User: What surface does this antibody Fv cover on its target, the archaeal ketoisovalerate oxidoreductase subunit VorD?

Target: MFILSSAVSISMAKDKKLVQSTNCNGCGICVTVCPTNTKLSKAEDFDIEAAKLAIHVTNGNAVIDYEACIACGICSKNCPVGSLTMVQI

Starting Fv: VH: QVQLQQSGPRLVRPSQTLSLTCAISGDSVSNVELSLSWIRQSPSRGLEWLGRTNILFPHANKYAVSVESRITVNPDTSRNQFTLQLNSVTPEDTALYYCARRHTGEDGGRYFDYWGQGTLVTVSS VL: QSALTQPASVSGSPGQSITISCTGTSSDIRNLKDLHWYQQHPDKAPKVLLYEVSKRASGVSSRFSGSKSGNTASLTISGLQAEDQADYHCQSSLKGQRYVFGGGTKLTVL

Folding the sequences together gives this model.
């Protein structure tokens, strides 16, 4: 029961992991479609320079924050070059 | 290498809208954590930050309180450009206008690392 | 009336050390840890020297150093050279996710 309460929240994030393979073109579609990022961006105190985005672009490549990523796969489905994939763990 | 090239009129009449453009080369506006600001400089006020925009979240743009009722800063990704519009100008808006990029490198510093060449704008009759 | 106050001018002779102060004068200053220093030669855009109080930007001489105490940050230039004659600006963040510059300091090398 103790593990099940935490596991309900964690199991939504734990059965798959978002990974970046190759070919990222830095377009940022993943950043805008990410529901975690969208929720952050609508907060009254949103600070783009301090925000803990679940996925962001640095030096032309997507970078995943695994602490913030909920492994929903929406960015993977919307990546135009296929550089983001969901893998079983 | 990143370059910021500015363009726009050098003379604007009082009450009109000042409109300036900053074109980016060597880096794309699709570098989506790029934070671009407009900064002006005058002898009386020194450097004055006016506003910033982020390409992905334009609803989260921020402006200096002194101009927030009159200013818009927008990206134009189709042209790799950012625009400044400052409405209802007065002679107090006469200044050297810069666009500047916020640093996003791995050293973590958030300073302005690339600046446009500057556009001197005079507001007078 | 800026939230960051700098002296209008300082001067020194070649080989000396000089210090330029930048003092936060408002509770609206978010955090002095993000205070930056820029050098500006005539007819040029500002160029960063130090970021986050004391960290040197790439290619900046170790003659430039920075510190803070309380609500005052300091830029120190040791071994003053003629090419150090320029305007110097501090910059920090305000509450509400805005930025502010100090009024600037003209350094004259005698």
């Amino acid at each position: 029961m103790f593990i099940l309460s935490s596991a309900v929240s964690i199991s939504m994030a734990k059965d798959k992991k978002l990974v970046q393979s190759t070919n990222c073109n830095g377009c940022g579609i993943c950043v805008t479609v990410c529901p975690t990022n969208t929720k952050l961006s609508k907060a009254e105190d949103f600070d783009i320079e301090a925000a803990k985005l679940a996925i962001h672009v640095t030096n032309g490549n997507a970078v995943i924050d695994y602490e913030a990523c909920i492994a929903c796969g929406i960015c993977s489905k919307n990546c135009p070059v296929g550089s983001l994939t969901m893998v079983q763990i | 290498q990143v370059q910021l090239q500015q363009s726009g009129p050098r003379l604007v009449r009082p009450s009109q809208t000042l409109s300036l453009t900053c074109a980016i080369s060597g880096d794309s506006v699709s570098n989506v954590e790029l934070s671009l600001s407009w900064i002006r400089q005058s002898p009386s006020r020194g450097l004055e930050w006016l506003g910033r925009t982020n390409i992905l979240f334009p609803h989260a743009n921020k402006y200096a309180v002194s101009v927030e009722s009159r200013i818009t800063v927008n990206p134009d990704t189709s042209r790799n450009q950012f625009t400044l519009q400052l409405n209802s100008v007065t002679p107090e808006d006469t200044a050297l206008y810069y666009c500047a990029r916020r640093h996003t490198g791995e050293d973590g510093g958030r300073y302005f690392d690339y600046w446009g060449q500057g556009t001197l704008v005079t507001v007078s009759s | 009336q800026s939230a960051l106050t700098q002296p209008a001018s300082v001067s020194g002779s070649p080989g000396q050390s000089i210090t330029i102060s930048c003092t936060g004068t408002s509770s609206d200053i978010r955090n002095l840890k993000d205070l930056h220093w820029y050098q500006q030669h005539p007819d040029k855009a500002p160029k960063v020297l130090l970021y986050e109080v004391s960290k040197r930007a790439s290619g900046v001489s170790s003659r430039f150093s920075g510190s803070k105490s309380g609500n005052t940050a300091s830029l120190t230039i040791s071994g003053l050279q003629a090419e150090d004659q320029a305007d110097y600006h501090c910059q920090s963040s305000l509450k509400g996710q805005r930025y502010v510059f100090g009024g600037g300091t003209k350094l004259t090398v005698l």

Model: It covers a hydrophobic patch around target V31, F46, I48 and V57, along with helical S41 and an acidic loop bearing D47 and E49. Numbering is sequential along each chain, not by antibody convention. Structures and outcomes alike are computed, with no experimental confirmation. Each mutant is compared with the parent sequence, the best so far, and only improvements carry forward.

User: Which direction does affinity move with heavy-chain H59S and R110A?

Model: H59 hydrogen-bonds to target S41, and R110 grazes target E49. Predicted affinity moves downward. No reliable pose emerges, and neither replacement can be blamed alone.

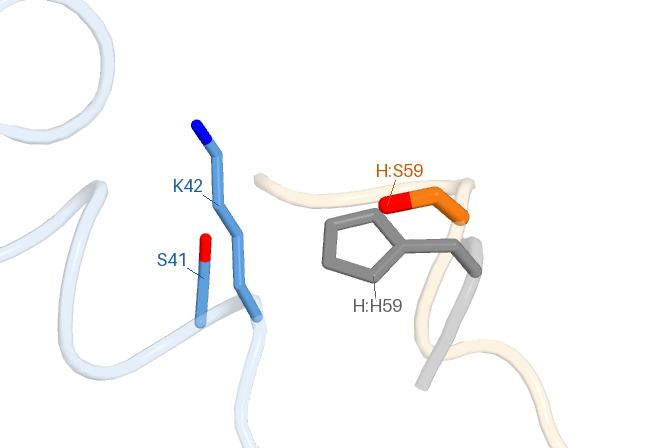
Heavy-chain H59S near target S41 and K42, with the old side chain gray, the new orange and target residues blue. Only one of the repeated predictions is pictured each time, with dashes for its possible hydrogen bonds; the text counts only contacts that most of the models share.

User: Do heavy-chain L56A and R110S favour or disfavour binding?

Model: L56 rests against target V31 and T32, while R110 skims E49. In the prediction, they do neither. A56 only brushes target T32 and S110 has no lasting contact, suggesting that neither larger side chain is essential here.

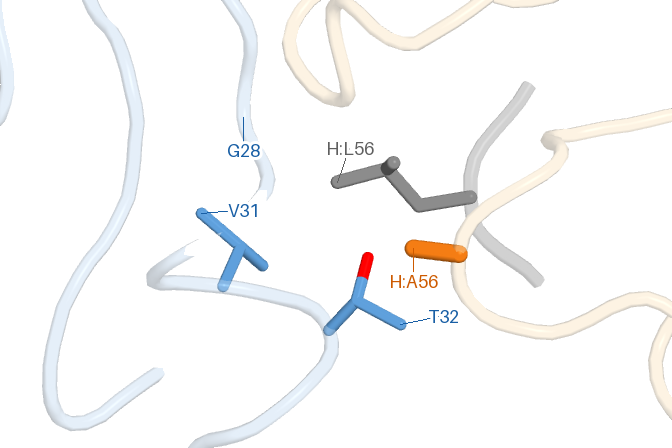
Heavy-chain L56A near target G28, V31 and T32.

User: Characterise the outcome of heavy-chain H59G.

Model: The histidine bonds to both the side chain and backbone of target S41. Predicted binding is impaired. The pose is uncertain, but glycine has no side chain to supply those bonds.

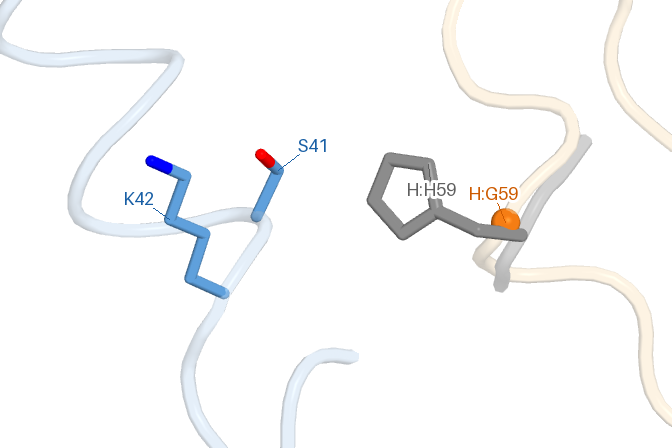
Heavy-chain H59G near target S41 and K42.

User: Is heavy-chain S30M harmful or helpful?

Model: S30 just reaches target G26. Neither, the prediction suggests. Methionine skims target G26, C27 and G28, probably too lightly to bury much surface.

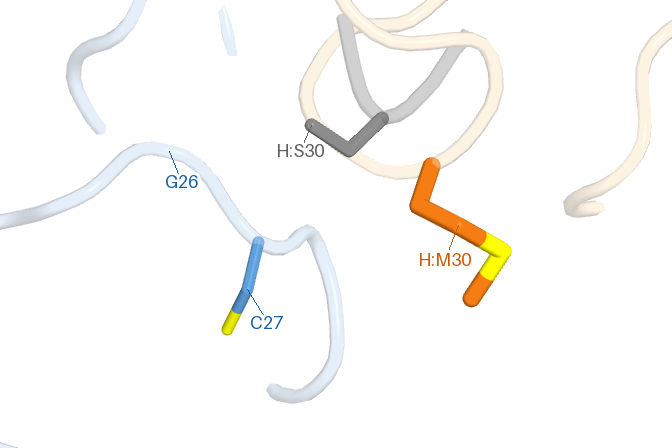
Heavy-chain S30M near target G26 and C27.

User: In which direction do heavy-chain E33D and H59G push binding?

Model: E33 lies against target H56 and V57, and H59 against S41. Predicted binding goes sharply downward, with no dependable pose. The drop exceeds that of H59G alone, so the shorter aspartate may add a cost.

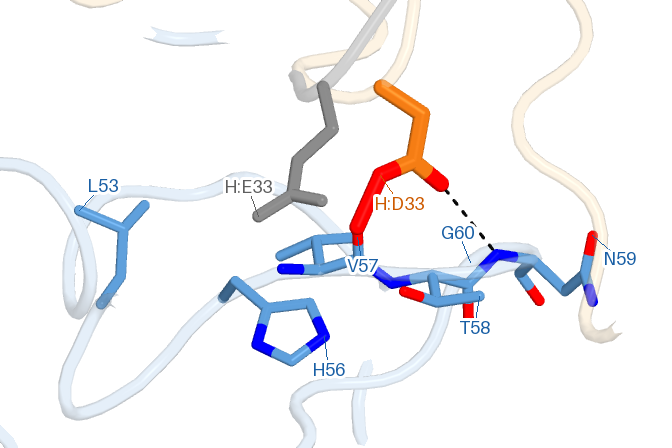
Heavy-chain E33D near target H56, V57 and T58.

User: Which way does affinity move with heavy-chain H59Y?

Model: H59 both presses against and bonds to target S41. Modelled affinity moves downward. The pose is unresolved, but an aromatic ring alone seems insufficient.

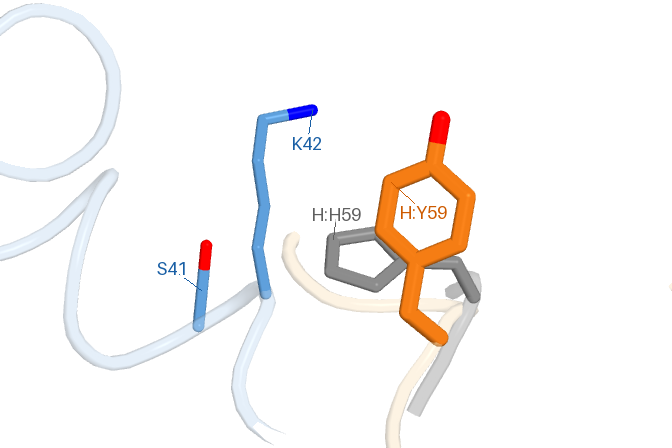
Heavy-chain H59Y near target S41 and K42.

User: Comment on whether heavy-chain F57L and G108P favour binding.

Model: F57 nestles among target V31, S41, F46 and I48, while G108 has no stable contact. Predicted binding is about the same. L57 meets target V31, I48 and L53, and P108 stays free. Heavy-chain R52 loses its salt bridges, perhaps offset by a new backbone hydrogen bond from heavy-chain L56 to target T32.

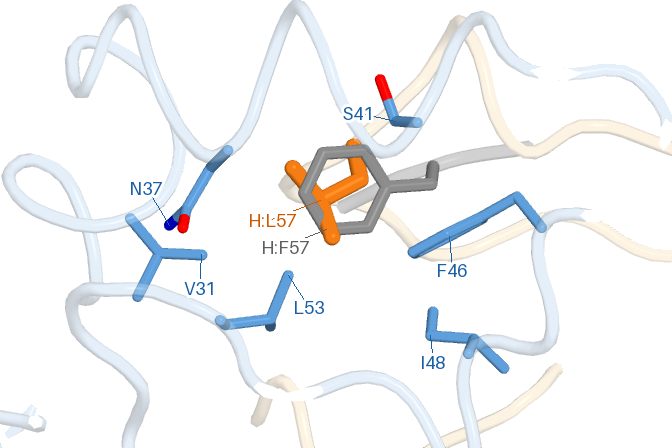
Heavy-chain F57L near target V31, F46, I48 and L53.

User: What is the binding outcome of heavy-chain H59T?

Model: H59 partners target S41. Impaired binding is predicted, without a trustworthy pose. Threonine can hydrogen-bond, but probably lacks histidine's reach and geometry.

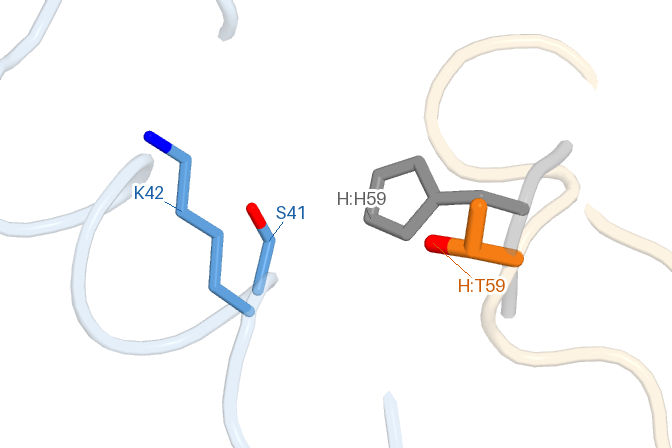
Heavy-chain H59T near target S41 and K42.

User: Are heavy-chain L56I and light-chain Y99P harmful or helpful?

Model: L56 contacts target V31 and T32, and Y99 hydrogen-bonds to target E49. Harmful, according to the prediction. No clear pose results. Proline removes the hydroxyl and may distort the loop, though its effect is not isolated.

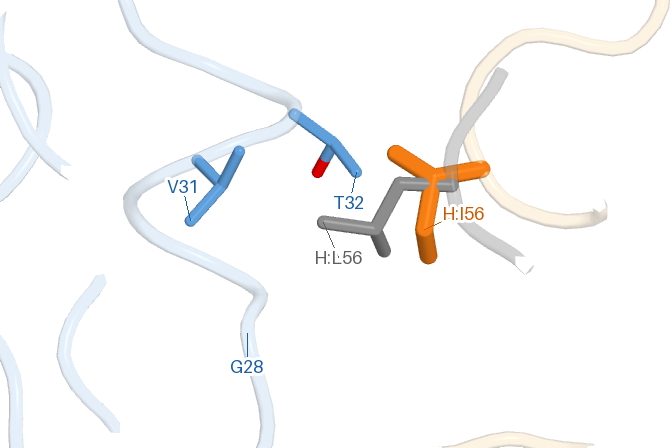
Heavy-chain L56I near target G28, V31 and T32.

User: Where do heavy-chain T104I and light-chain Q97G push binding?

Model: T104 grazes target T58, while Q97 bonds to the backbone of target D45 and F46 and leans on D47. Predicted binding goes sharply upward, making this the parent sequence. I104 has no steady partner and G97 only brushes target D47, but heavy-chain K62 now bonds to the target E44 backbone. Glycine may let the acidic loop settle, although the contacts do not clearly explain the gain.

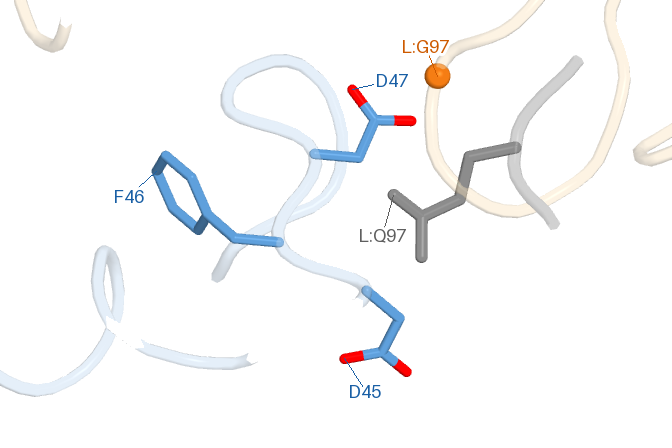
Light-chain Q97G near target D45, F46 and D47.

User: Which direction does affinity move with heavy-chain G105R?

Model: G105 makes no lasting contact. Predicted affinity moves upward, and R105 joins the parent sequence. Arginine lies against target H56, and heavy-chain D107 gains a hydrogen bond to target T58. The long side chain probably reaches surface that glycine leaves uncovered.

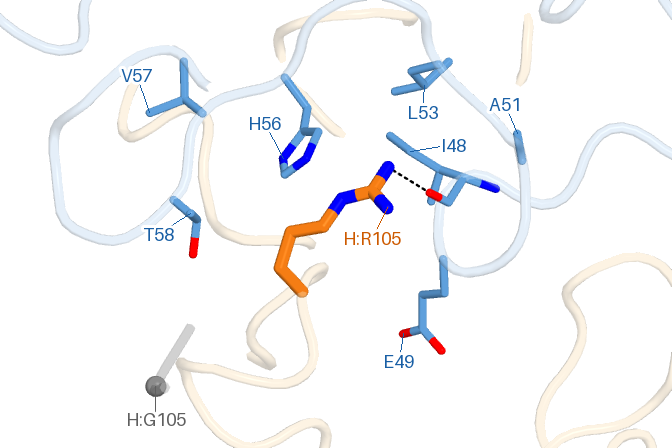
Heavy-chain G105R near target H56 and T58, with the old binder laid onto the new pose.

User: Do heavy-chain E33T and I104T favour or disfavour binding?

Model: In this parent sequence, E33 contacts target V57 and T58 and bonds to the N59 and G60 backbone, while I104 rests on target I48 and E49. They are predicted to disfavour binding. The pose shifts, with T33 meeting target I48, H56 and V57 and T104 merely grazing E49. Lost backbone bonds and reduced hydrophobic contact may both matter.

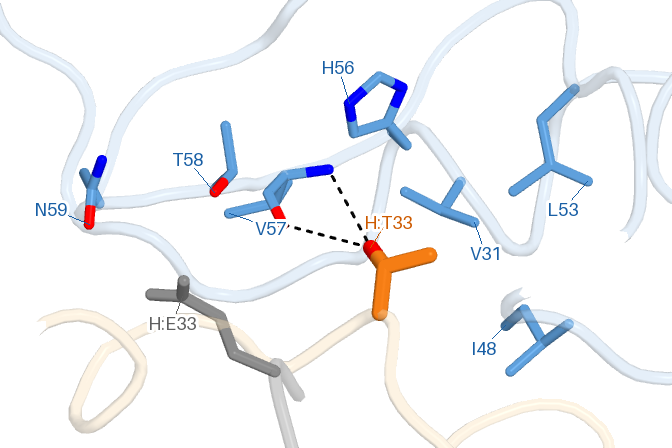
Heavy-chain E33T near target I48, H56, V57 and N59.

User: Characterise the outcome of heavy-chain F57L and R102Q.

Model: F57 occupies the hydrophobic patch, and R102 forms a salt bridge with target E49. Predicted binding is greatly impaired. L57 now meets target N37, and Q102 hardly reaches E49. Since F57L is tolerated in an earlier mutant, the lost charge is the likelier cause, though the backgrounds differ.

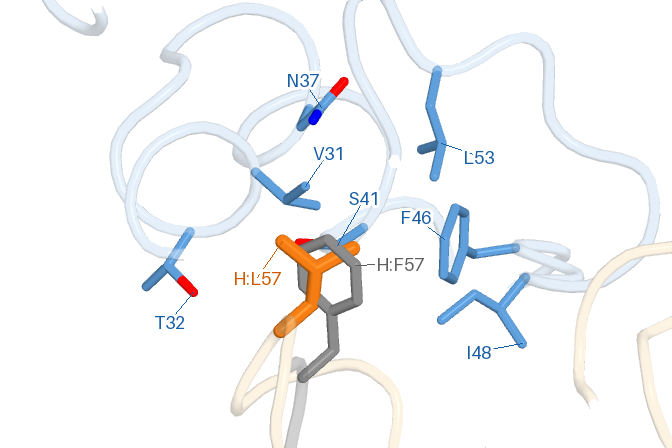
Heavy-chain F57L near target V31, N37, F46 and I48.

User: Are heavy-chain H59T and light-chain G97N harmful or helpful?

Model: H59 bonds to target S41, and G97 skims target D47. Very harmful, the prediction suggests. The pose shifts and T59 has no stable contact, while N97 bonds to the backbone of target D45 and F46. Those bonds apparently cannot compensate for the disruption.

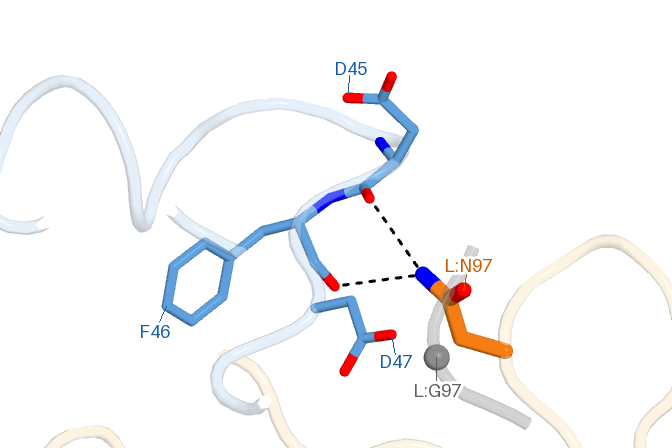
Light-chain G97N near target D45, F46 and D47.

User: In which direction does heavy-chain E33K push binding?

Model: E33 bonds to the backbone of target N59 and G60. Computed binding goes steeply downward. In a shifted pose, lysine meets target E49, A51 and H56 instead, and heavy-chain V32 leaves target C27 and G28. Lysine's charged tip cannot accept hydrogen bonds, which probably removes an anchor.

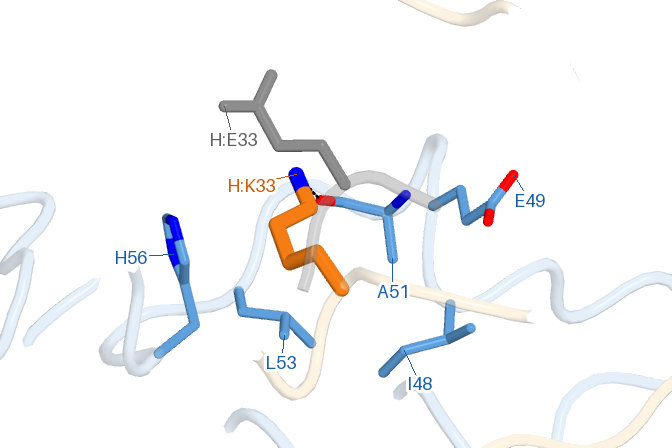
Heavy-chain E33K near target E49, A51 and H56, with the old binder laid onto the new pose.

User: Which way does affinity move with heavy-chain L36W and I104L?

Model: L36 has no steady target contact, and I104 touches target I48 and E49. Predicted affinity moves upward, so both replacements enter the parent sequence. W36 also lacks a target partner, L104 keeps I48, and heavy-chain R105 gains contact with target L53 and the A51 backbone. The loops may sit better, but neither replacement earns sole credit.

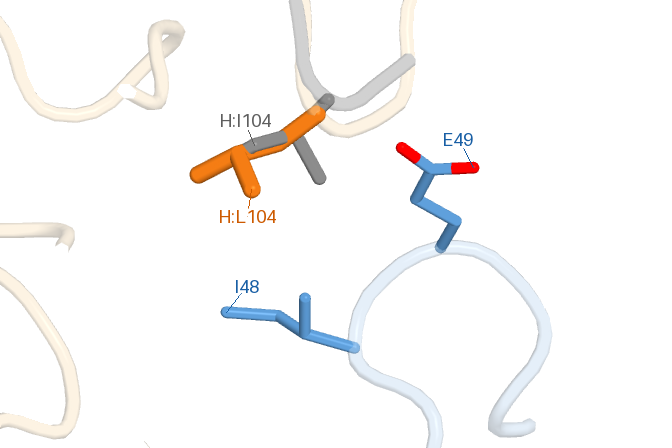
Heavy-chain I104L near target I48 and E49.

User: Does light-chain R30L favour or disfavour binding?

Model: R30 forms salt bridges with target D47 and E49 and touches A50. It does neither in the prediction. Leucine holds none of these contacts, so perhaps the bridges only just repay the cost of shedding water.

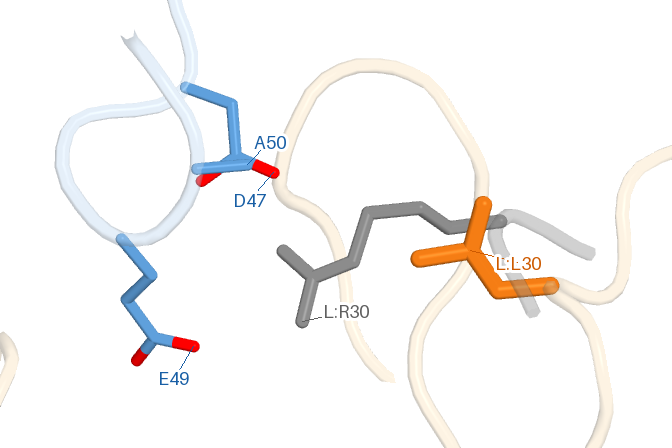
Light-chain R30L near target D47, E49 and A50.

User: Characterise the outcome of light-chain S93R and G97N.

Model: S93 lightly touches target E49, as G97 does D47. Predicted binding is impaired. R93 forms salt bridges with both acids, and N97 bonds to the target F46 backbone. However, heavy-chain K62 loses its bonds to the target backbone and light-chain R30 its bridge to target D47, so the newcomers may displace existing partners.

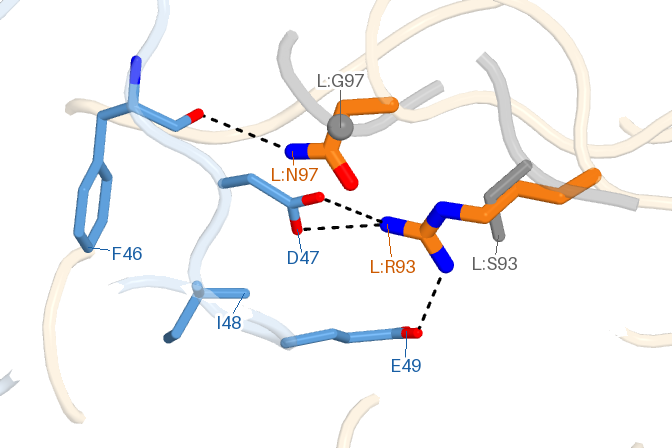
Light-chain S93R and G97N near target F46, D47 and E49.

User: Which design ranks best overall?

Model: It carries heavy-chain L36W, T104L and G105R with light-chain Q97G, and is predicted to bind far better than the start.

Its sequence: VH: QVQLQQSGPRLVRPSQTLSLTCAISGDSVSNVELSWSWIRQSPSRGLEWLGRTNILFPHANKYAVSVESRITVNPDTSRNQFTLQLNSVTPEDTALYYCARRHLREDGGRYFDYWGQGTLVTVSS VL: QSALTQPASVSGSPGQSITISCTGTSSDIRNLKDLHWYQQHPDKAPKVLLYEVSKRASGVSSRFSGSKSGNTASLTISGLQAEDQADYHCQSSLKGGRYVFGGGTKLTVL

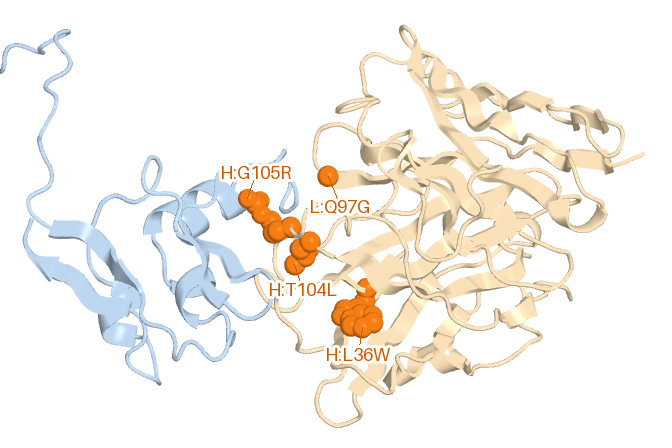
The whole final complex, with the target pale blue, the binder pale orange and side chains differing from the start as orange spheres.

User: What does this target want from a binder?

Model: The predictions favour well-placed polar anchors on the heavy chain: glutamate at 33 for the target N59 and G60 backbone, histidine at 59 for target S41, and arginine at 105 reaching target H56 and nearby backbone. Heavy-chain R102 and light-chain Y99 appear to hold target E49, though that evidence comes from paired replacements. Hydrophobic side chains at heavy-chain 32, 57 and 104 cover target V57, V31, F46 and I48, and glycine at light-chain 97 seems to leave the acidic loop room.

They argue against replacing heavy-chain H59, reversing the charge at heavy-chain 33, or crowding the acidic loop with larger light-chain residues. An extra salt bridge or hydrogen bond does not by itself improve predicted binding.